Engineer: This site on a Mesorhizobium DUF2249 domain-containing protein sets hydrophobic helical surface among acidic, basic and polar side chains. How does an antibody Fv cover the greasy part while satisfying its neighbours?

The target is: MMVYDVRRLASANKDSAILSMFDGLHTGEAVQVVCDFDPSRLERKFRAFFAEGYEWTCLRSGPPDWHIEIGKISTLPECGCK

The starting Fv is: VH: QVQLKESGPGLVAPSQSLSITCTVSGFSLTSYAVNWVRQPPGKGLEWLGMITKSGSTSYNSALKSRLSISKDNSKSQVFLKMNSLHTDDTARYYCARDNRKGLDYWGQGTTLTVSS VL: DIQMTQSPASLSASVGETVTITCRASGNDETVVAWYQQKQGKSPQLLVYYDTLLADGVPSRFSGSGSGTQYSLKINSLQPEDFGSYYCQHMSYTTSTFGGGTKLEIK

The two are predicted to dock like this:
């Protein structure tokens, strides 16, 4: 499993880096993210933007560091639209 | 060469209905969502709604009761219908491709004037 | 729906100056922000997505920033082609809202 440590990035770029990393995953892939801020705010952003297309697991709760696993899953098939 | 082109009636009377067609080329409507956005003269952009690649729709909550979006994938067309038109609906209407990062390609827009 | 309060509504600046445009989302809801440029008489064009990432072909003098409810677009060393209107966009899976826009004029 890949580890993505964002602690050394500028604070303004941490959300964007994690969003971009997630967008680049294939379905069924997961990454462990290491961050130095409470990521619960970022999970709300994931829910608002990616809906049910992700899994989020807290591996270690901070402070000072949080370890989370973010996985890309397929959404359920859309029915009745075709 | 991704392209979107809107076509509509130009002028419509109040209380009537609007239909605008977005014809797309260079991509499939089964692969990308399409959004509708309008811009009144001299004013800002207003999001109207979208249709997903699978055909699900969502709408601006202030306009939802008057809007309907549909598509025909085989004809590469997306349709916007708006009922009960008011003069405040006078605007340029755009369709735009949604690549899940943002609206990366826009049509040139078509002007609707709602006037007696 | 989330409201996006964009400021300033208009701004005059000279070529070579640096300007900053801001957007604030209503409430405490988290958002993902995109930014658009619209030159007079033209359709909008995507500049920034995922808060800070530049769309293809956008010069590096543009930068997005922000987190939580406050977001900014910064343009360093303004060029003549940068004048026009700018819009932020809140994006979610289901709905979207544009800010009121900022008209950037040369002077």
């Amino acid at each position: 499993m890949m580890v993505y440590d964002v602690r050394r990035l500028a604070s303004a770029n941490k959300d964007s880096a994690i969003l971009s990393m997630f967008d680049g995953l294939h379905t069924g892939e997961a990454v462990q993210v290491v961050c130095d801020f409470d990521p619960s705010r970022l999970e709300r952003k994931f829910r608002a933007f990616f809906a049910e297309g992700y899994e989020w697991t807290c591996l270690r709760s901070g402070p000072p560091d949080w370890h989370i696993e973010i996985g890309k899953i397929s959404t359920l098939p859309e029915c009745g639209c075709k | 060469q991704v392209q979107l082109k809107e076509s509509g009636p130009g002028l419509v009377a109040p209380s009537q209905s609007l239909s605008i067609t977005c014809t797309v080329s260079g991509f499939s409507l089964t692969s990308y969502a399409v959004n509708w956005v309008r811009q009144p003269p001299g004013k800002g952009l207003e999001w109207l709604g979208m249709i997903t690649k699978s055909g699900s729709t969502s709408y601006n909550s202030a306009l939802k009761s008057r809007l309907s979006i549909s598509k025909d994938n085989s004809k590469s067309q997306v349709f916007l219908k708006m009922n009960s038109l008011h003069t405040d609906d006078t605007a340029r209407y755009y369709c735009a491709r949604d690549n899940r990062k943002g609206l990366d390609y826009w049509g040139q827009g078509t002007t609707l004037t709602v006037s007696s | 729906d989330i409201q996006m309060t964009q400021s300033p509504a208009s701004l005059s600046a000279s070529v070579g100056e640096t300007v900053t445009i801001t957007c604030r989302a209503s409430g405490n809801d988290e958002t993902v922000v995109a930014w658009y440029q619209q030159k007079q008489g033209k359709s909008p064009q995507l500049l920034v997505y995922y808060d800070t990432l530049l769309a293809d072909g956008v010069p590096s003098r543009f930068s997005g920033s922000g987190s939580g409810t406050q977001y900014s677009l910064k343009i360093n060393s303004l060029q003549p082609e940068d004048f026009g209107s700018y819009y932020c966009q809140h994006m979610s899976y289901t709905t979207s809202t544009f800010g009121g826009g900022t008209k950037l004029e040369i002077k």

Analyst: Every structure and binding effect here is a model's prediction, with no assay behind it. H: and L: mark the binder's heavy and light chains, target residues have no prefix, and numbering is sequential along each chain.

Engineer: Take H:K101R/L:S92N. H:Lys101 in CDR-H3 only grazes Asp23, and L:Ser92 in CDR-L3 brushes Ala48 and Phe49. What happens?

Analyst: Computed binding goes up, and this mutant becomes the incumbent, the design that further changes build on. H:Arg101 forms a salt bridge with Asp23 and L:Asn92 rests against Ala48, though L:Thr52 loses a backbone hydrogen bond to Ser16. Arginine's reach probably helps, but either change could be responsible.

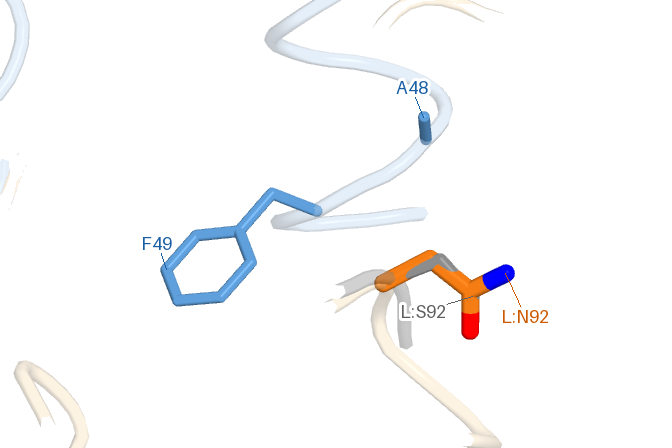
L:S92N beside Ala48 and Phe49, with the old side chain gray, the new one orange and target residues blue. Throughout, dashed lines are the polar contacts of just the one model drawn; the discussion ignores those that don't recur across predictions.

Engineer: What about L:D51R/L:L53M/L:N92I? In CDR-L2, L:Asp51 pairs with Lys45 and L:Leu53 touches Ser16, while L:Asn92 meets Ala48.

Analyst: Computed binding goes down sharply, and no reliable bound arrangement emerges. Putting a positive charge opposite Lys45 is a plausible cause, though it is not isolated.

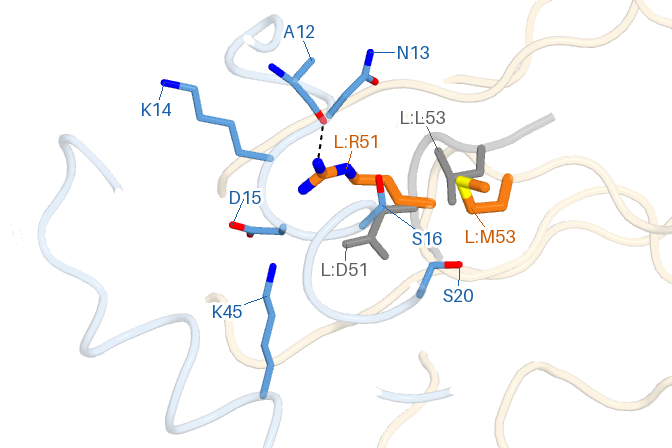
L:D51R/L:L53M with Asp15, Ser16, Ser20 and Lys45.

Engineer: And L:Y50N/L:Y93L? L:Tyr50 lies against Leu19, Ser20, Asp23 and Phe49, with a hydrogen bond to Asp23 and a backbone one to Ser16. L:Tyr93 touches Ala51 and bonds to Ala48, backbone to backbone.

Analyst: Computed binding falls a long way, leaving the Fv's placement uncertain. The smaller side chains probably cannot cover the surface that the rings do.

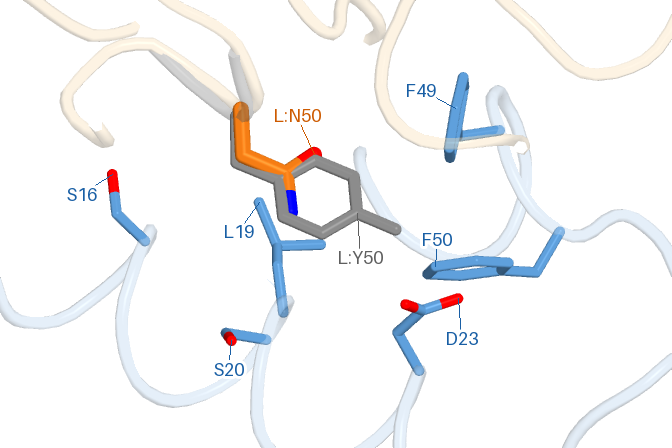
L:Y50N overlaid on the incumbent's pose, near Leu19, Asp23 and Phe49.

Engineer: L:L53Y/L:Y93R replaces the leucine on Ser16 and the tyrosine beside Ala48 and Ala51. How does it fare?

Analyst: There is a large drop in computed binding, with no dependable structure to explain it. Arginine may be unwelcome near a helix already rich in positive charge, or the new tyrosine may be too bulky.

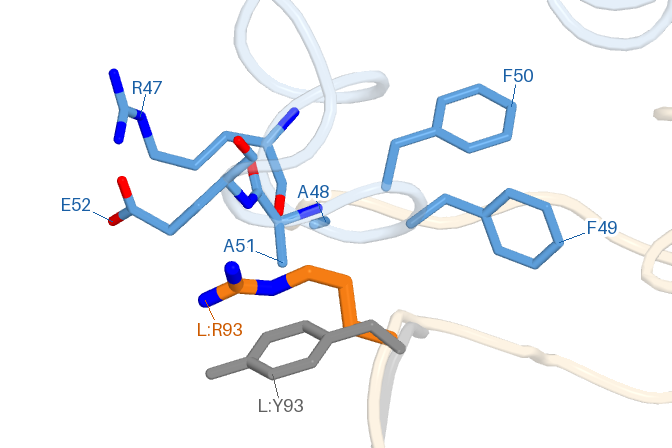
L:Y93R overlaid on the incumbent's pose, near Arg47, Ala48 and Ala51.

Engineer: Consider L:V32I/L:Y50I/L:D51Y. L:Val32 in CDR-L1 contacts Lys45 and Phe49, L:Tyr50 covers the patch around Leu19, and L:Asp51 pairs with Lys45.

Analyst: Computed binding goes down steeply, and the complex cannot be placed with confidence. Losing a ring and a salt bridge together probably costs too much.

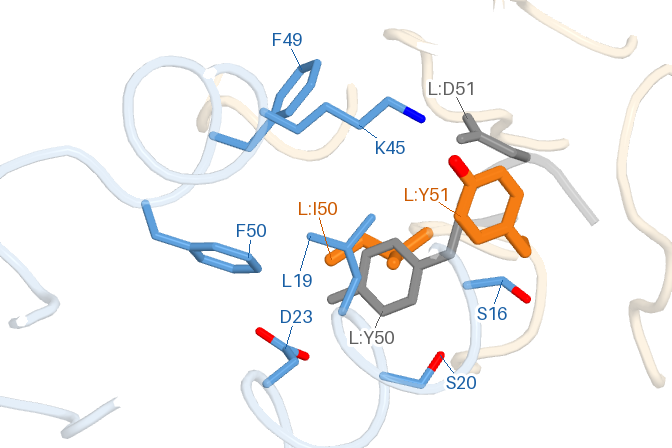
L:Y50I/L:D51Y with Leu19, Asp23, Lys45 and Phe49.

Engineer: What does L:E30Q/L:T31Q do? L:Glu30 lies against Arg41, Arg44 and Lys45, and L:Thr31 has a backbone hydrogen bond to Lys45.

Analyst: Computed binding goes down. L:Gln31 keeps that bond, while L:Gln30 touches Arg44 and Lys45 but loses Arg41. This basic cluster seems to prefer an acid to a neutral amide.

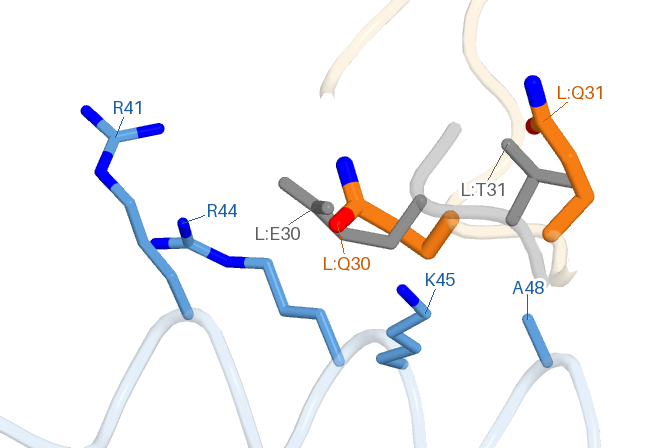
L:E30Q/L:T31Q with Arg41, Arg44 and Lys45.

Engineer: And L:T31V/L:Y50F/L:M91S? L:Thr31 bonds to Lys45, L:Tyr50 bonds to Asp23 while covering its patch, and L:Met91 leans on Phe49.

Analyst: Computed binding goes up, making this the incumbent. L:Val31 keeps the backbone bond, L:Ser91 still touches Phe49, and L:Phe50 retains the ring's contacts without the Asp23 hydrogen bond. Salt bridges appear from H:Arg100 to Asp23 and from L:Glu30 to Arg44. Removing the hydroxyl may free Asp23 for the heavy chain, but no single change can take the credit.

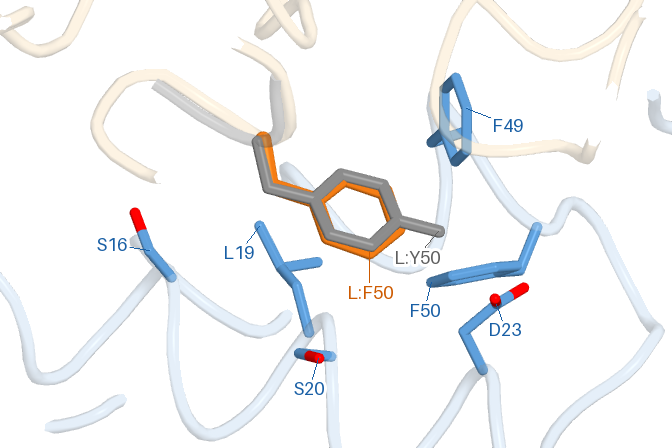
L:Y50F with Leu19, Ser20, Asp23 and Phe49.

Engineer: In L:L53F/L:S96F, the old leucine touches Ser16, and the old serine has no lasting target contact. What follows?

Analyst: Computed binding declines. L:Phe53 spreads over Ser16, Ala17 and Ser20, and L:Phe96 reaches Lys82, but L:Ser91 leaves Phe49. The added bulk may disturb more useful packing than it creates.

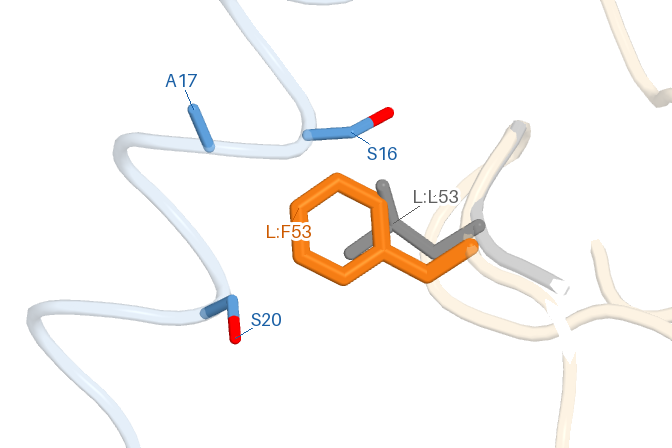
L:L53F with Ser16, Ala17 and Ser20.

Engineer: How about H:T52S/L:F50E? H:Thr52 in CDR-H2 skims Glu78 and Cys81, while L:Phe50 sits among Leu19, Ser20, Asp23 and Phe49.

Analyst: Computed binding goes far down, with no trustworthy pose. The likelier culprit is glutamate, which would bring a charge against hydrophobic residues and beside the acidic Asp23.

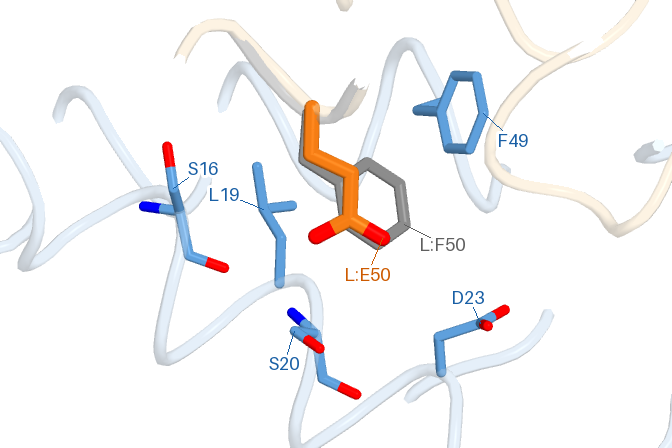
L:F50E overlaid on the incumbent's pose, near Leu19, Asp23 and Phe49.

Engineer: Take H:R100Y/L:S91L. H:Arg100 pairs with Asp23 and touches Lys82, and L:Ser91 contacts Phe49.

Analyst: Computed binding drops heavily, and the bound geometry is unresolved. Asp23 may lose a well-placed polar partner. Size alone is a weak explanation for L:Leu91, since methionine fits there in the starting design.

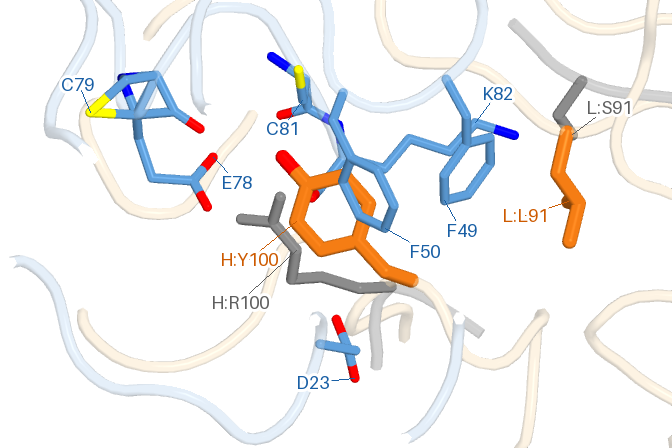
H:R100Y/L:S91L overlaid on the incumbent's pose, near Asp23, Phe49 and Lys82.

Engineer: What of L:F50Y/L:Y93S? L:Phe50 covers the Leu19 patch, and L:Tyr93 now lies across Ala48, Phe49 and Ala51.

Analyst: Computed binding goes down. L:Tyr50 regains its hydrogen bond to Asp23. L:Ser93 keeps the backbone bond and Phe49 contact and adds a hydrogen bond to Ala48's backbone, but no longer packs against either alanine. The added bonds apparently do not repay the lost coverage.

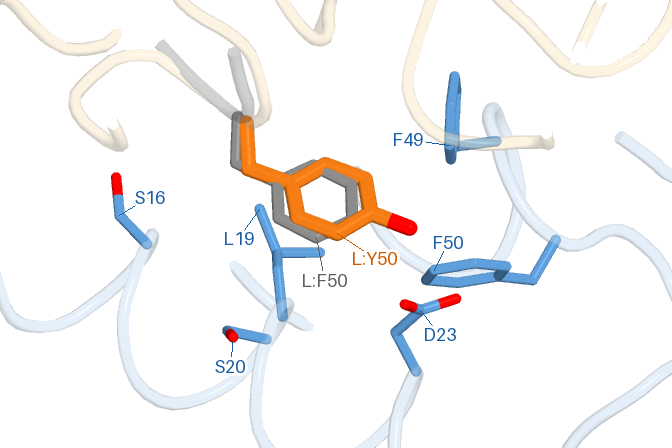
L:F50Y with Leu19, Asp23 and Phe49.

Engineer: And H:R100D/L:E30D? H:Arg100 forms a salt bridge with Asp23, as L:Glu30 does with Arg41 and Arg44.

Analyst: The loss in computed binding is large. Both aspartates make only glancing contact, and those bridges vanish. H:Asp100 probably repels Asp23, while L:Asp30 keeps its charge but seems too short to reach the arginines.

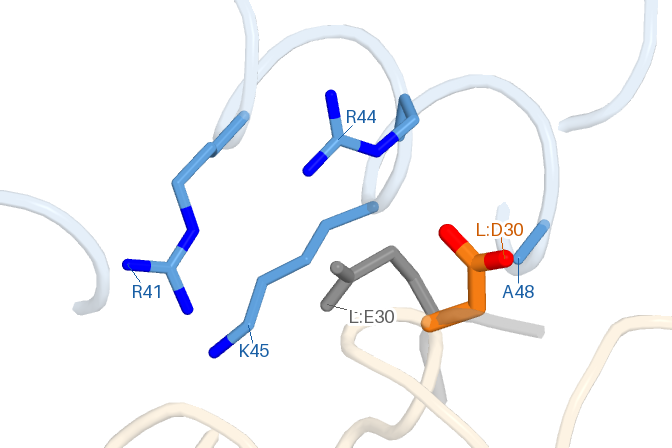
L:E30D with Arg41, Arg44 and Lys45.

Engineer: In H:D98A/L:S96R, the old aspartate touches Lys82, and the serine has no regular partner. Where does that lead?

Analyst: Computed binding is about level, so the incumbent stays. Neither new residue holds a contact. H:Ser54 gains a hydrogen bond to Glu78, while H:Arg101 and L:Glu30 lose their salt bridges. The contacts do not explain why this costs so little.

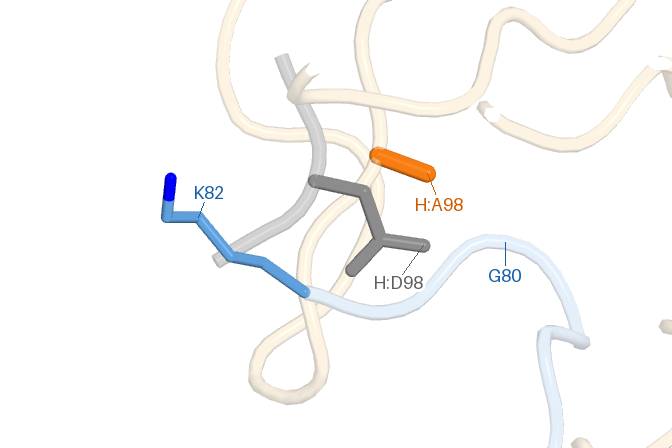
H:D98A with Gly80 and Lys82.

Engineer: What about H:N99G/H:R100N? H:Asn99 has no persistent contact, while H:Arg100 pairs with Asp23 and touches Lys82.

Analyst: Computed binding goes up sharply, and this mutant becomes the incumbent. H:Gly99 grazes Asp23, and H:Asn100 hydrogen-bonds to it while resting on Phe49. H:Arg101 now lies against Asp23 and bonds to Ser20's side chain and backbone. Glycine's flexibility and a compact neighbour may together let the loop settle closer.

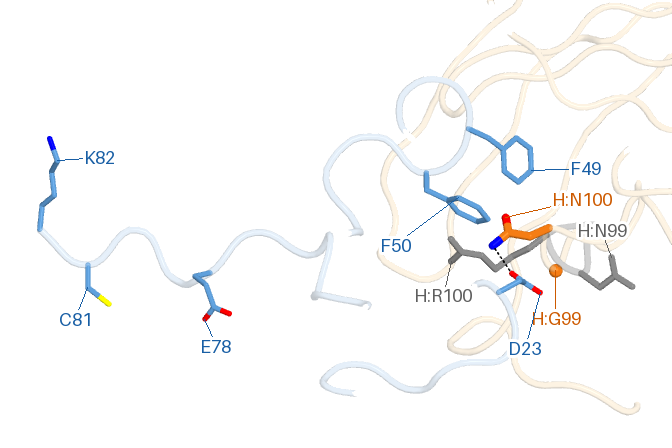
H:N99G/H:R100N with Asp23, Phe49 and Lys82.

Engineer: Consider H:N100I/L:Y93V. The asparagine meets Asp23 and Phe49, and the tyrosine spans Ala48, Phe49 and Ala51.

Analyst: Computed binding falls steeply, and the pose shifts. H:Ile100 touches Leu19, Asp23, Phe49 and Phe50 but lacks the hydrogen bond, and H:Arg101 loses its bonds to Ser20. L:Val93 keeps the backbone bond but packs against Gly80 instead. Extra hydrophobic contact seems a poor trade for the polar network and the ring.

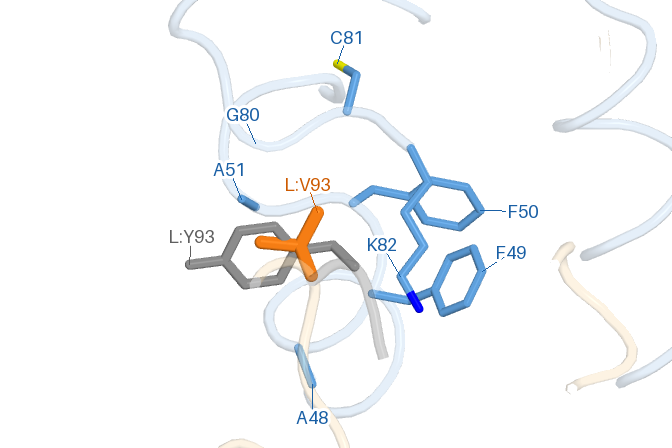
L:Y93V with Ala48, Phe49, Ala51 and Gly80.

Engineer: And H:N100Q/L:E30L/L:T52F? H:Asn100 bonds to Asp23, L:Glu30 pairs with Arg44, and L:Thr52 hydrogen-bonds to Asn13 and Ser16.

Analyst: Computed binding goes down greatly, with no clear docking arrangement. Leucine and phenylalanine cannot supply those polar interactions, which may be enough to explain it. Glutamine's own effect is unknown.

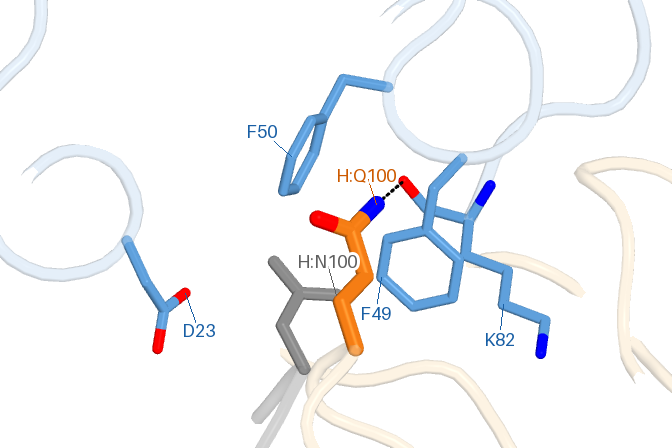
H:N100Q with Asp23, Phe49 and Phe50.

Engineer: How does L:F50K/L:L53M fare? L:Phe50 now contacts the target's Phe50 as well as Leu19, Ser20, Asp23 and Phe49, and L:Leu53 touches Ser16.

Analyst: Computed binding plunges, and the placement is unreliable. Lysine could in principle pair with Asp23, but probably cannot replace a ring on this hydrophobic surface. Methionine may also contribute.

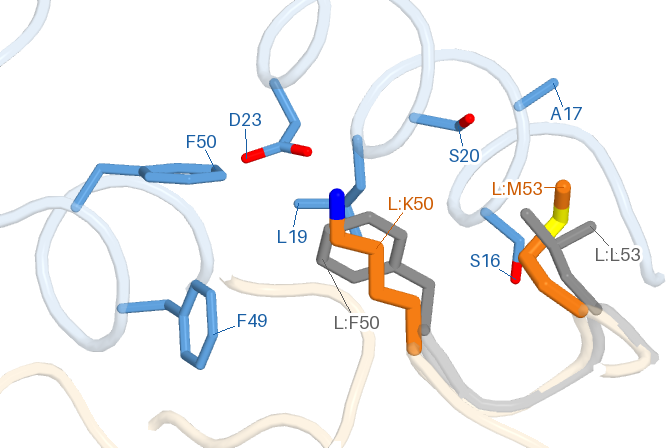
L:F50K/L:L53M overlaid on the incumbent's pose, near Ser16, Leu19, Asp23 and Phe49.

Engineer: Which design is best overall?

Analyst: The incumbent, carrying H:N99G/H:R100N/H:K101R/L:T31V/L:Y50F/L:M91S/L:S92N. Its computed binding is far above the start's, and its interface is confidently predicted.

Its sequence is: VH: QVQLKESGPGLVAPSQSLSITCTVSGFSLTSYAVNWVRQPPGKGLEWLGMITKSGSTSYNSALKSRLSISKDNSKSQVFLKMNSLHTDDTARYYCARDGNRGLDYWGQGTTLTVSS VL: DIQMTQSPASLSASVGETVTITCRASGNDEVVVAWYQQKQGKSPQLLVYFDTLLADGVPSRFSGSGSGTQYSLKINSLQPEDFGSYYCQHSNYTTSTFGGGTKLEIK

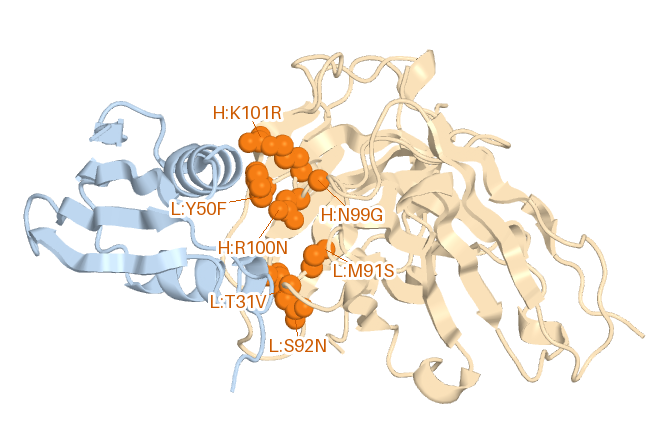
The final complex, with the target pale blue, the binder pale orange and side chains that differ from the start as orange spheres.

Engineer: So what does this target want from a binder?

Analyst: The changes come in groups, so preferences at single positions are inferences. The predictions favor aromatic cover around Phe49, with L:Phe50 toward Leu19 and L:Tyr93 over Ala48 and Ala51, supported by L:Val32 and L:Ser91. At Asp23 and Ser20 they favor hydrogen-bond donors, the compact H:Asn100 and the long, positive H:Arg101, next to a flexible H:Gly99. The basic helix suits acids, L:Glu30 for Arg44 and L:Asp51 for Lys45, while the small, polar L:Thr52 serves Asn13 and Ser16.

They disfavor mutants that remove either ring, put a charge in place of L:Phe50, shorten or neutralize L:Glu30, swap polar partners for hydrophobic ones, or enlarge L:Leu53 to an aromatic residue.